# Edits to a minibinder against a Dabb family protein

Target, a Dabb family protein from Actinomycetota: MIRHTVAWKFREGVDAQTEYSVLEELSRFPEEFPAMRGWTIGPNLSDRDDTYTHAFTVDFDTEDELQAYLRSEQHEMYVATRWREVVAARAIVTLEILG
Starting binder, 82 residues: SVREEMIRIFDEFREVLLRRIAEGKAKISREEGERAVERLYERLRRRGPKKAASLLIQLLVKYLSREQAEEFARRLVEALSR

This is the structural model for those sequences.
Amino acid sequence: MIRHTVAWKFREGVDAQTEYSVLEELSRFPEEFPAMRGWTIGPNLSDRDDTYTHAFTVDFDTEDELQAYLRSEQHEMYVATRWREVVAARAIVTLEILG
Amino acid sequence: SVREEMIRIFDEFREVLLRRIAEGKAKISREEGERAVERLYERLRRRGPKKAASLLIQLLVKYLSREQAEEFARRLVEALSR
Repeated sequence: MIRHTVAWKFREGVDAQTEYSVLEELSRFPEEFPAMRGWTIGPNLSDRDDTYTHAFTVDFDTEDELQAYLRSEQHEMYVATRWREVVAARAIVTLEILG
Repeated sequence: SVREEMIRIFDEFREVLLRRIAEGKAKISREEGERAVERLYERLRRRGPKKAASLLIQLLVKYLSREQAEEFARRLVEALSR
């Protein structure tokens, strides 16, 4: 099982309406990508590190399913348009869950 | 003040959320919903209006209709711009 985590910091000037829109748009992904499991998204609540303001995490049964999502038209368009407009910095961590 | 406006927003959100739970329109128990709302007030007290607003926005996405959520997001913009 593959666990894919993305943390990001919104650009300066992003307001609550834009924050809502982005979280709502991202939260539609599990409906559009049925291979996604365990979708979780929200603000970073850490007192120790505020480099990133938000994160989502999601699981896929296989790496091929993750790659299909990453190469999808919807993902590519979202990254090229909305994501690029609102994100100042991001980190991507992808783990294999062995069991 | 900004804090007082945030409290009013949270009070109104609580009313909307509990009504939607009672109508079966929000996928969360009443007990879990009340606890989620309590965390908004605690976050406001401990971390301030902006951090508490981000927590509310997460709840808006998850539990309200789009129309209701967008109205609360607009009110957050107004409250935080003071």

Every structure and binding effect described here is a computed estimate, not a measurement, and only experiments could confirm it.

## S54T + E70K

The incumbent, meaning the best design so far, is the starting binder. Its S54, in helix 3, hydrogen-bonds to target E19, and its E70, in helix 4, packs against target Y20. The trial makes S54→T and E70→K together. Choose one label for the predicted effect on binding: beneficial, detrimental or neutral.

Detrimental, and by a large margin. The model no longer places the binder reliably, so the new contacts of T54 and K70 cannot be read. The edits come as a pair, so neither can be blamed alone. The incumbent stays.

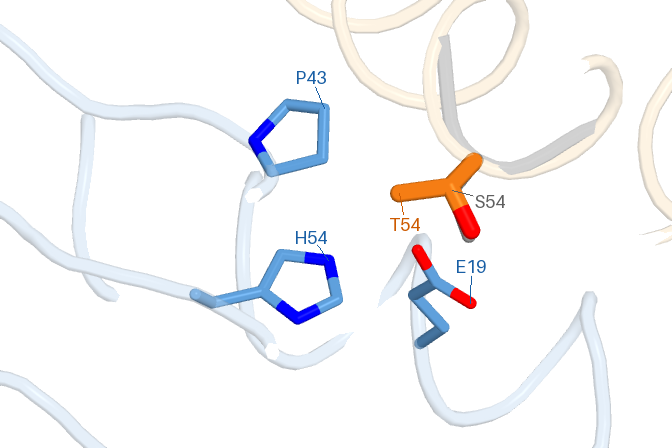
Close-up of S54→T, with the old side chain in gray, the new one in orange and target residues E19, P43 and H54 in blue, the variant laid onto the earlier design's pose. Here and below, any dashes link polar atoms that lie close in one sampled model; the description keeps to bonds found in a majority of the models.

## R74S

R74, in helix 4 of the starting binder, packs against target Q17. This edit swaps the long, charged arginine for a small, polar serine. Is the binder predicted to bind the target better with R74→S?

No, far worse. No dependable placement comes out of the model, so there are no contacts for S74 to compare. Losing one packing contact with Q17 does not obviously explain so large a drop. The starting binder remains the incumbent.

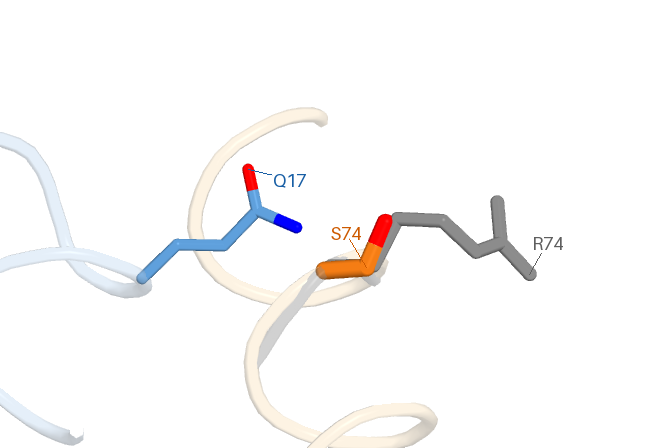
Close-up of R74→S near target Q17, the variant laid onto the earlier design's pose.

## I57Y + R66Y

In the starting binder, I57 of helix 3 packs on target A16, E19 and Y20. R66 of helix 4 sits near target R28, a pairing of like charges. Both become tyrosine. Do I57→Y and R66→Y together strengthen the binder's predicted hold on the target?

No, predicted binding gets much weaker, and the binder's position becomes uncertain. One possible reason is size: tyrosine is bulkier than isoleucine, and position 57 already touches three target residues. The pair is not separated, though, so R66→Y may matter as much. The incumbent is unchanged.

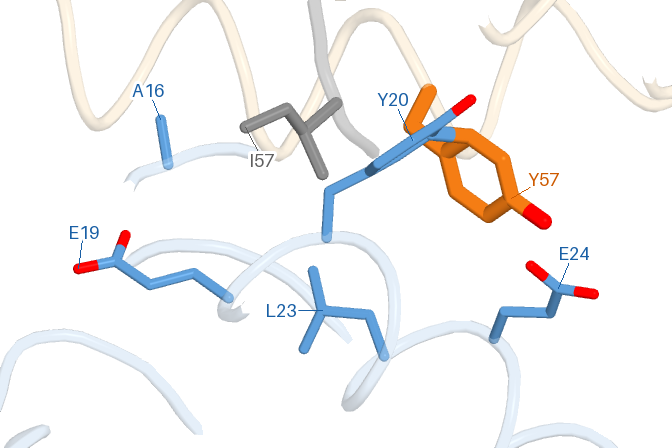
Close-up of I57→Y with target residues A16, E19, Y20, L23 and E24.

## S54L

S54 is still the serine that hydrogen-bonds to target E19. Here it alone changes, to leucine, which is larger and nonpolar. If the S54→L variant were made, would it be expected to lose grip on the target?

Yes, its grip would loosen greatly, according to the prediction. The pose is too uncertain to show what L54 touches. A likely contributor is that leucine's side chain cannot form hydrogen bonds, so the link to E19 has no replacement. The starting binder stays the incumbent.

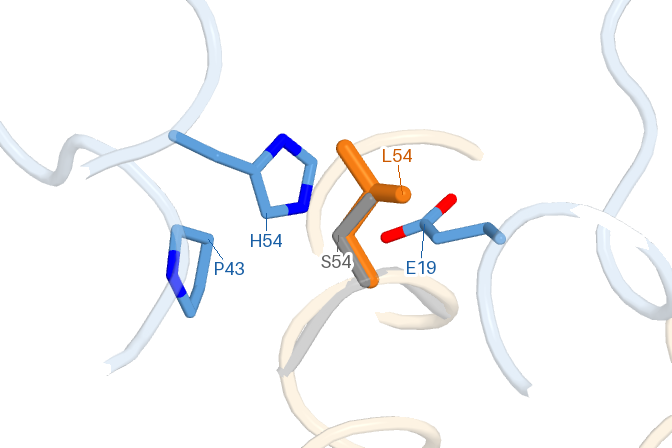
Close-up of S54→L with target residues E19, P43 and H54, the variant laid onto the earlier design's pose.

## R74A

Position 74 returns, with R74 still packing on target Q17. This time the arginine becomes alanine, which is small and uncharged. Choose one label for the predicted effect of R74→A: beneficial, detrimental or neutral.

Beneficial. A74 makes only marginal contact with Q17, so the gain does not come from added contact there. Nor do the contacts explain why alanine does well where the similarly small serine did so badly. R74→A is carried forward, and the design containing it is the new incumbent.

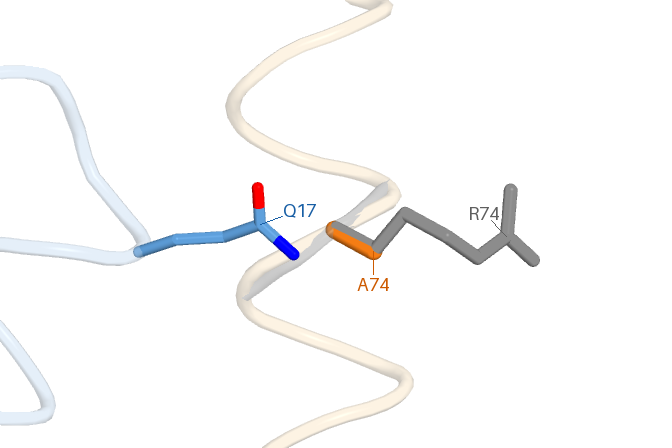
Close-up of R74→A near target Q17.

## R47D + L60Q

In the incumbent, R47 of helix 2 packs on target D47 and forms a salt bridge with it. L60 of helix 3 packs on target Y20. The trial turns R47 into aspartate and L60 into glutamine. Is the binder predicted to bind better with both edits?

No, far worse, with no trustworthy pose. Aspartate would put a negative charge near the target's own negative D47, where the arginine had been attracted to it. That is a plausible cause, but L60→Q also puts a polar side chain against Y20, and the two are not tested apart. The incumbent stays.

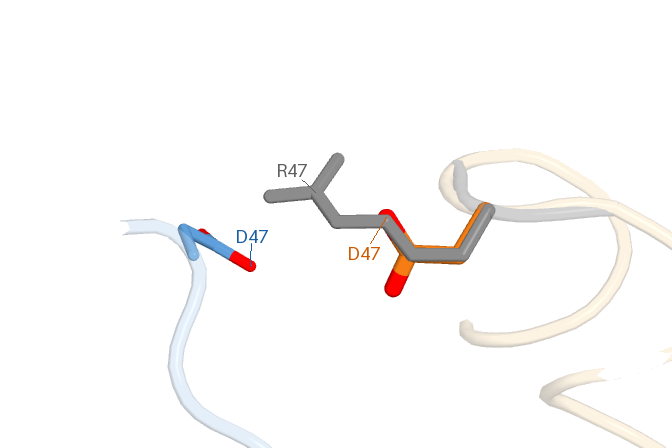
Close-up of R47→D with target residue D47, the variant laid onto the earlier design's pose.

## A79V

A79 lies near the end of helix 4 and has no steady contact with the target. The edit makes it valine, slightly larger and still nonpolar. Does A79→V strengthen the predicted hold on the target?

No, predicted binding becomes far weaker, and the model loses confidence in where the binder sits. Since A79 was not a contact residue, the interface offers no explanation. The incumbent is kept.

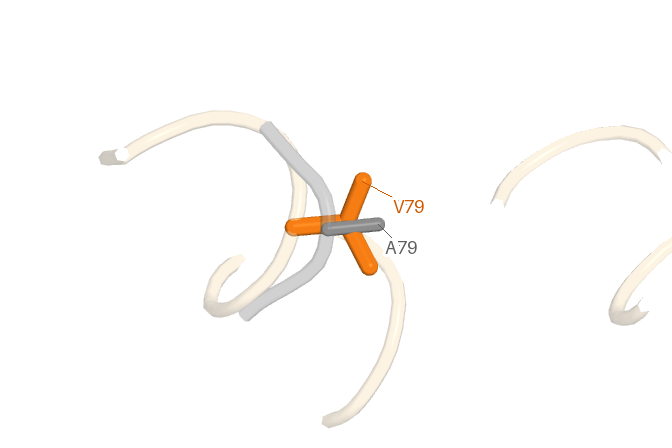
Close-up of A79→V, where no target residue is close enough to be drawn, the variant laid onto the earlier design's pose.

## L55S

L55, in helix 3, only grazes target P43 and L45. Replacing it with serine trades a large nonpolar side chain for a small polar one. If the L55→S variant were made, would it be expected to lose grip on the target?

No, its grip would tighten, the prediction says. S55 touches P43 and L45 as lightly as leucine did. Elsewhere, the binder's R47 gains a hydrogen bond to the backbone of target L45, which may contribute. L55→S joins R74→A in the new incumbent.

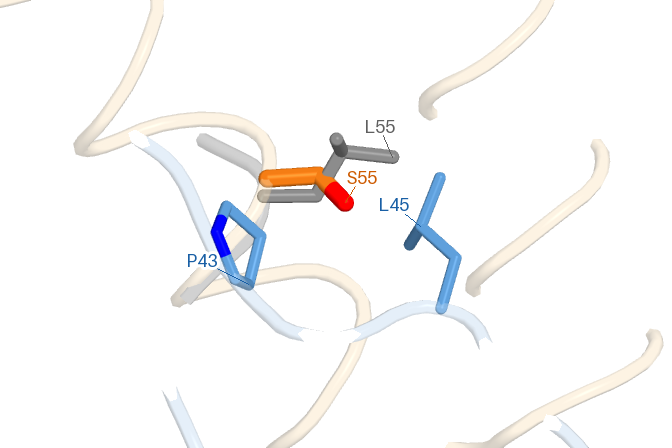
Close-up of L55→S with target residues P43 and L45.

## Q58W + A73L

In the incumbent, Q58 of helix 3 hydrogen-bonds to the backbone of target I41 and packs on G42 and P43. A73 of helix 4 packs on target Q17 and Y20. The trial introduces Q58→W and A73→L together. Choose one label for their predicted effect: beneficial, detrimental or neutral.

Beneficial. W58 packs on target L23, I41 and P43, while L73 keeps Q17 and Y20 and adds A16. S54 loses its packing on P43, and E70 loses its packing on Y20. Larger nonpolar side chains probably suit these surfaces, though the pair does not show how much each contributes. Both edits are carried forward.

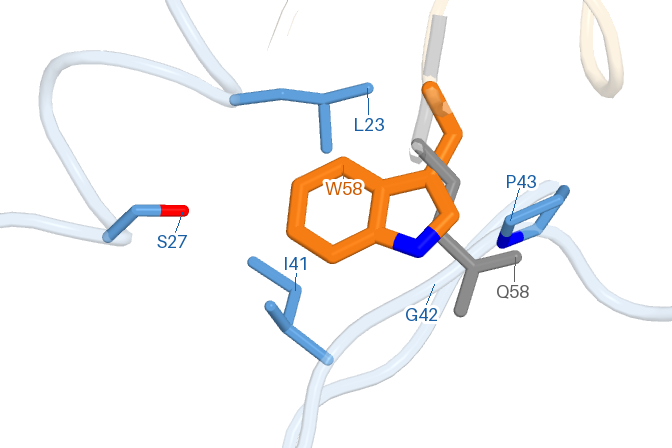
Close-up of Q58→W with target residues L23, S27, I41, G42 and P43.

## V61F

V61, in helix 3, packs on target Y20 and E24. Phenylalanine is larger and aromatic. Is the incumbent predicted to bind better with V61→F?

No, about the same. F61 reaches more of the target, touching Y20, L23, E24 and S27, and R66 now packs on E24. But W58 gives up its packing on L23 and I41, gaining a hydrogen bond to the backbone of I41. The extra contact may simply be offset by what W58 loses. The incumbent keeps V61.

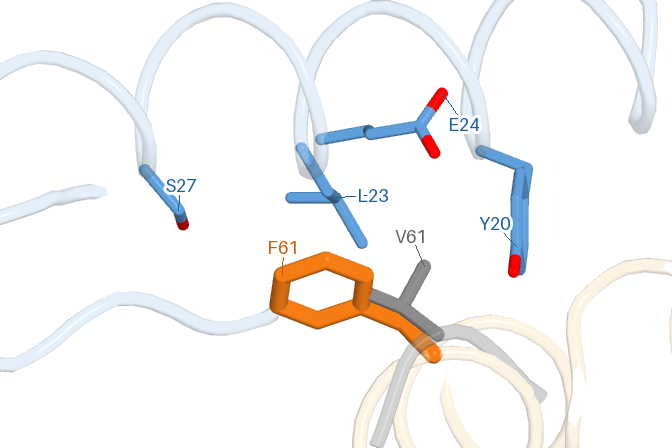
Close-up of V61→F with target residues Y20, L23, E24 and S27.

## V77K

V77, in helix 4, packs on target D15, A16 and Q17. Lysine brings a long side chain with a positive charge. Does V77→K strengthen the predicted hold on the target?

No, binding is expected to stay roughly where it was. K77 forms a salt bridge with D15 and still packs on it, but contact with A16 and Q17 goes, as does L76's packing on A16. The charge attraction seems to be paid for in lost packing. The incumbent is unchanged.

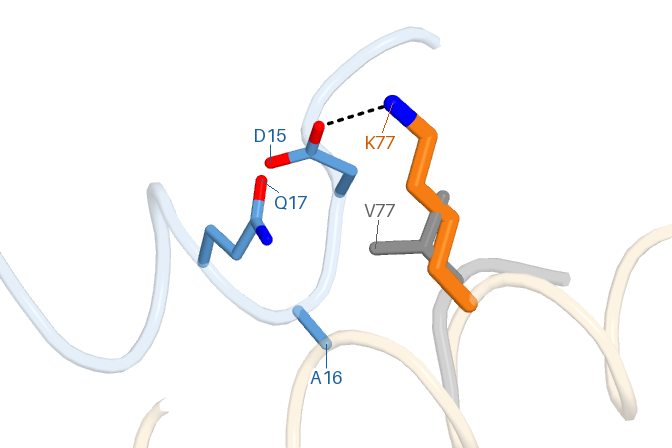
Close-up of V77→K with target residues D15, A16 and Q17.

## L73R

L73, introduced together with W58, packs on target A16, Q17 and Y20. The edit makes it arginine, long and positively charged. If the L73→R variant were made, would it be expected to lose grip on the target?

Yes, and by a lot. R73 gains a salt bridge with target E24 and a hydrogen bond to S21, and it packs on Y20 and E24. Yet the whole pose shifts: S54 loses its hydrogen bond to E19, and I57 its packing on A16. The new polar contacts apparently do not repay that disruption. L73 stays in the incumbent.

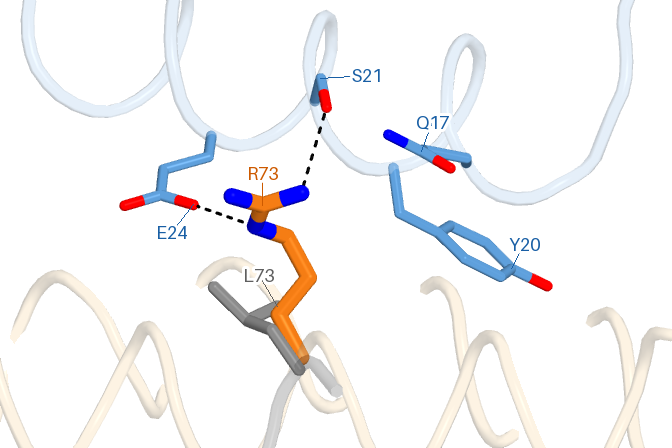
Close-up of L73→R with target residues Q17, Y20, S21 and E24, the old binder laid onto the new pose.

## R43E + L73F

R43, in helix 2, packs on target L45, and L73 still covers A16, Q17 and Y20. The trial makes R43→E and L73→F together. Choose one label for the predicted effect: beneficial, detrimental or neutral.

Detrimental, strongly so. F73 touches the same three target residues as leucine did, but E43 hardly meets L45, and V77 loses its packing on D15 and Q17. Those losses may contribute, though the trial cannot assign the harm to either edit. The incumbent stays.

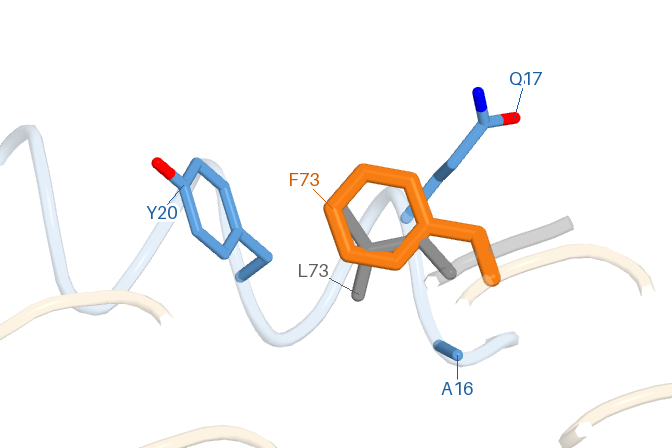
Close-up of L73→F with target residues A16, Q17 and Y20.

## A74R

A74 lightly touches target Q17. This edit restores the arginine of the starting binder, now in a design that also carries S55, W58 and L73. Is the binder predicted to bind better with A74→R?

No, about the same. R74 makes only the same slight contact with Q17, which fits the lack of change. Alanine's earlier advantage therefore may depend on the rest of the design. The incumbent keeps A74.

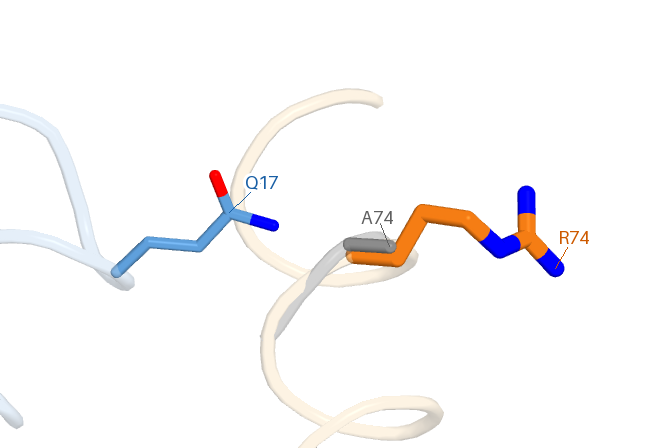
Close-up of A74→R near target Q17.

## R47L

In the incumbent, R47 has a salt bridge with target D47 and hydrogen bonds to the backbone of L45 and S46. Leucine can make none of these through its side chain. Does R47→L strengthen the predicted hold on the target?

Yes, it is predicted to strengthen binding. L47 packs on target L45 and D47, while the binder's K51 gains hydrogen bonds to the backbone of N44 and S46, and S54 packs on P43. A likely reason is that nonpolar leucine suits L45 while K51 supplies polar contacts nearby. R47→L is carried forward.

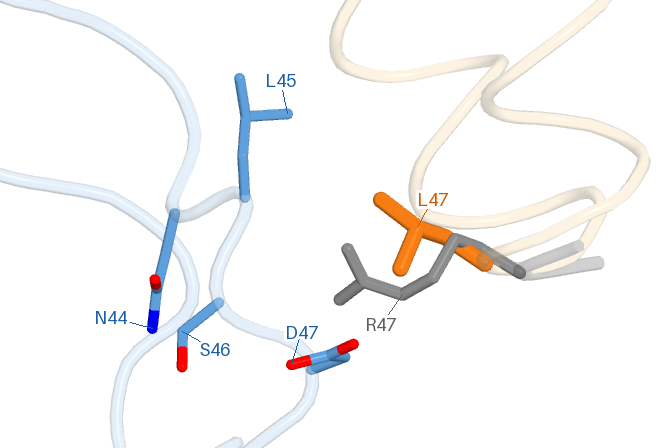
Close-up of R47→L with target residues N44, L45, S46 and D47.

## L73A + A74R

L73 packs on target A16, Q17 and Y20, and A74 barely reaches Q17. The trial changes both, to alanine and arginine. If this variant were made, would it be expected to lose grip on the target?

Yes, its grip would loosen. A73 keeps only Q17, R74 still just brushes it, and W58 loses its packing on L23. Because A74→R alone made little difference in the previous incumbent, the loss of leucine's nonpolar bulk is the likelier cause. The incumbent stays.

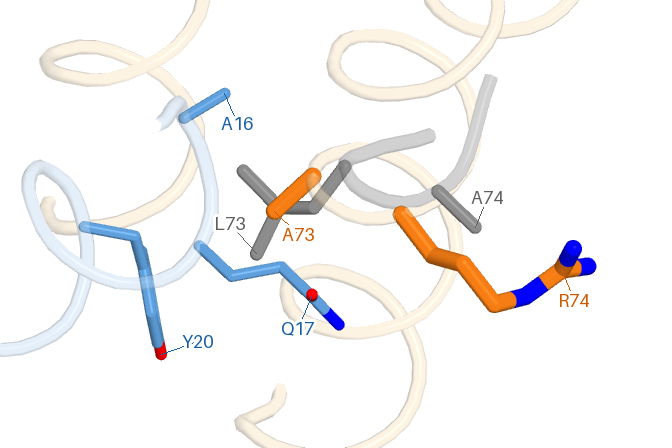
Close-up of L73→A and A74→R with target residues A16, Q17 and Y20.

## The final design

The overall best is the incumbent carrying R47→L, L55→S, Q58→W, A73→L and R74→A. It is predicted to bind far better than the starting binder, through an interface modelled with confidence.

Final binder: SVREEMIRIFDEFREVLLRRIAEGKAKISREEGERAVERLYERLRRLGPKKAASSLIWLLVKYLSREQAEEFLARLVEALSR

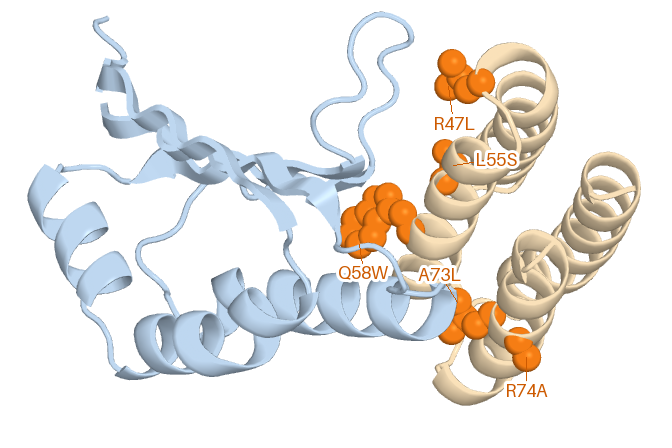
The whole final complex, with the target in pale blue, the binder in pale orange and the side chains that differ from the start as orange spheres.

## What this target wants from a binder

The predictions favor a nonpolar patch against the target's A16, Q17 and Y20, built from I57, L60, V61, A69, L73, L76 and V77. Position 73 is the best tested: leucine does well, while arginine does far worse despite its new salt bridge. At 61 and 77, larger or charged replacements gain contacts but no predicted strength.

Around the target's P43 to D50, they favor a mix. W58 and L47 offer nonpolar surface to P43 and L45, while K51 and R46 answer the acidic D50 and D47 with positive charge. W58 was only tried alongside L73, so its own share is unknown.

S54 is best left alone: it hydrogen-bonds to E19, and leucine there is predicted to be very costly. Negative charge at 43 or 47 looks risky, though both were tested only in pairs. Finally, positions with little contact still matter. Serine at 74 and valine at 79 are predicted to do great harm that the contacts do not explain.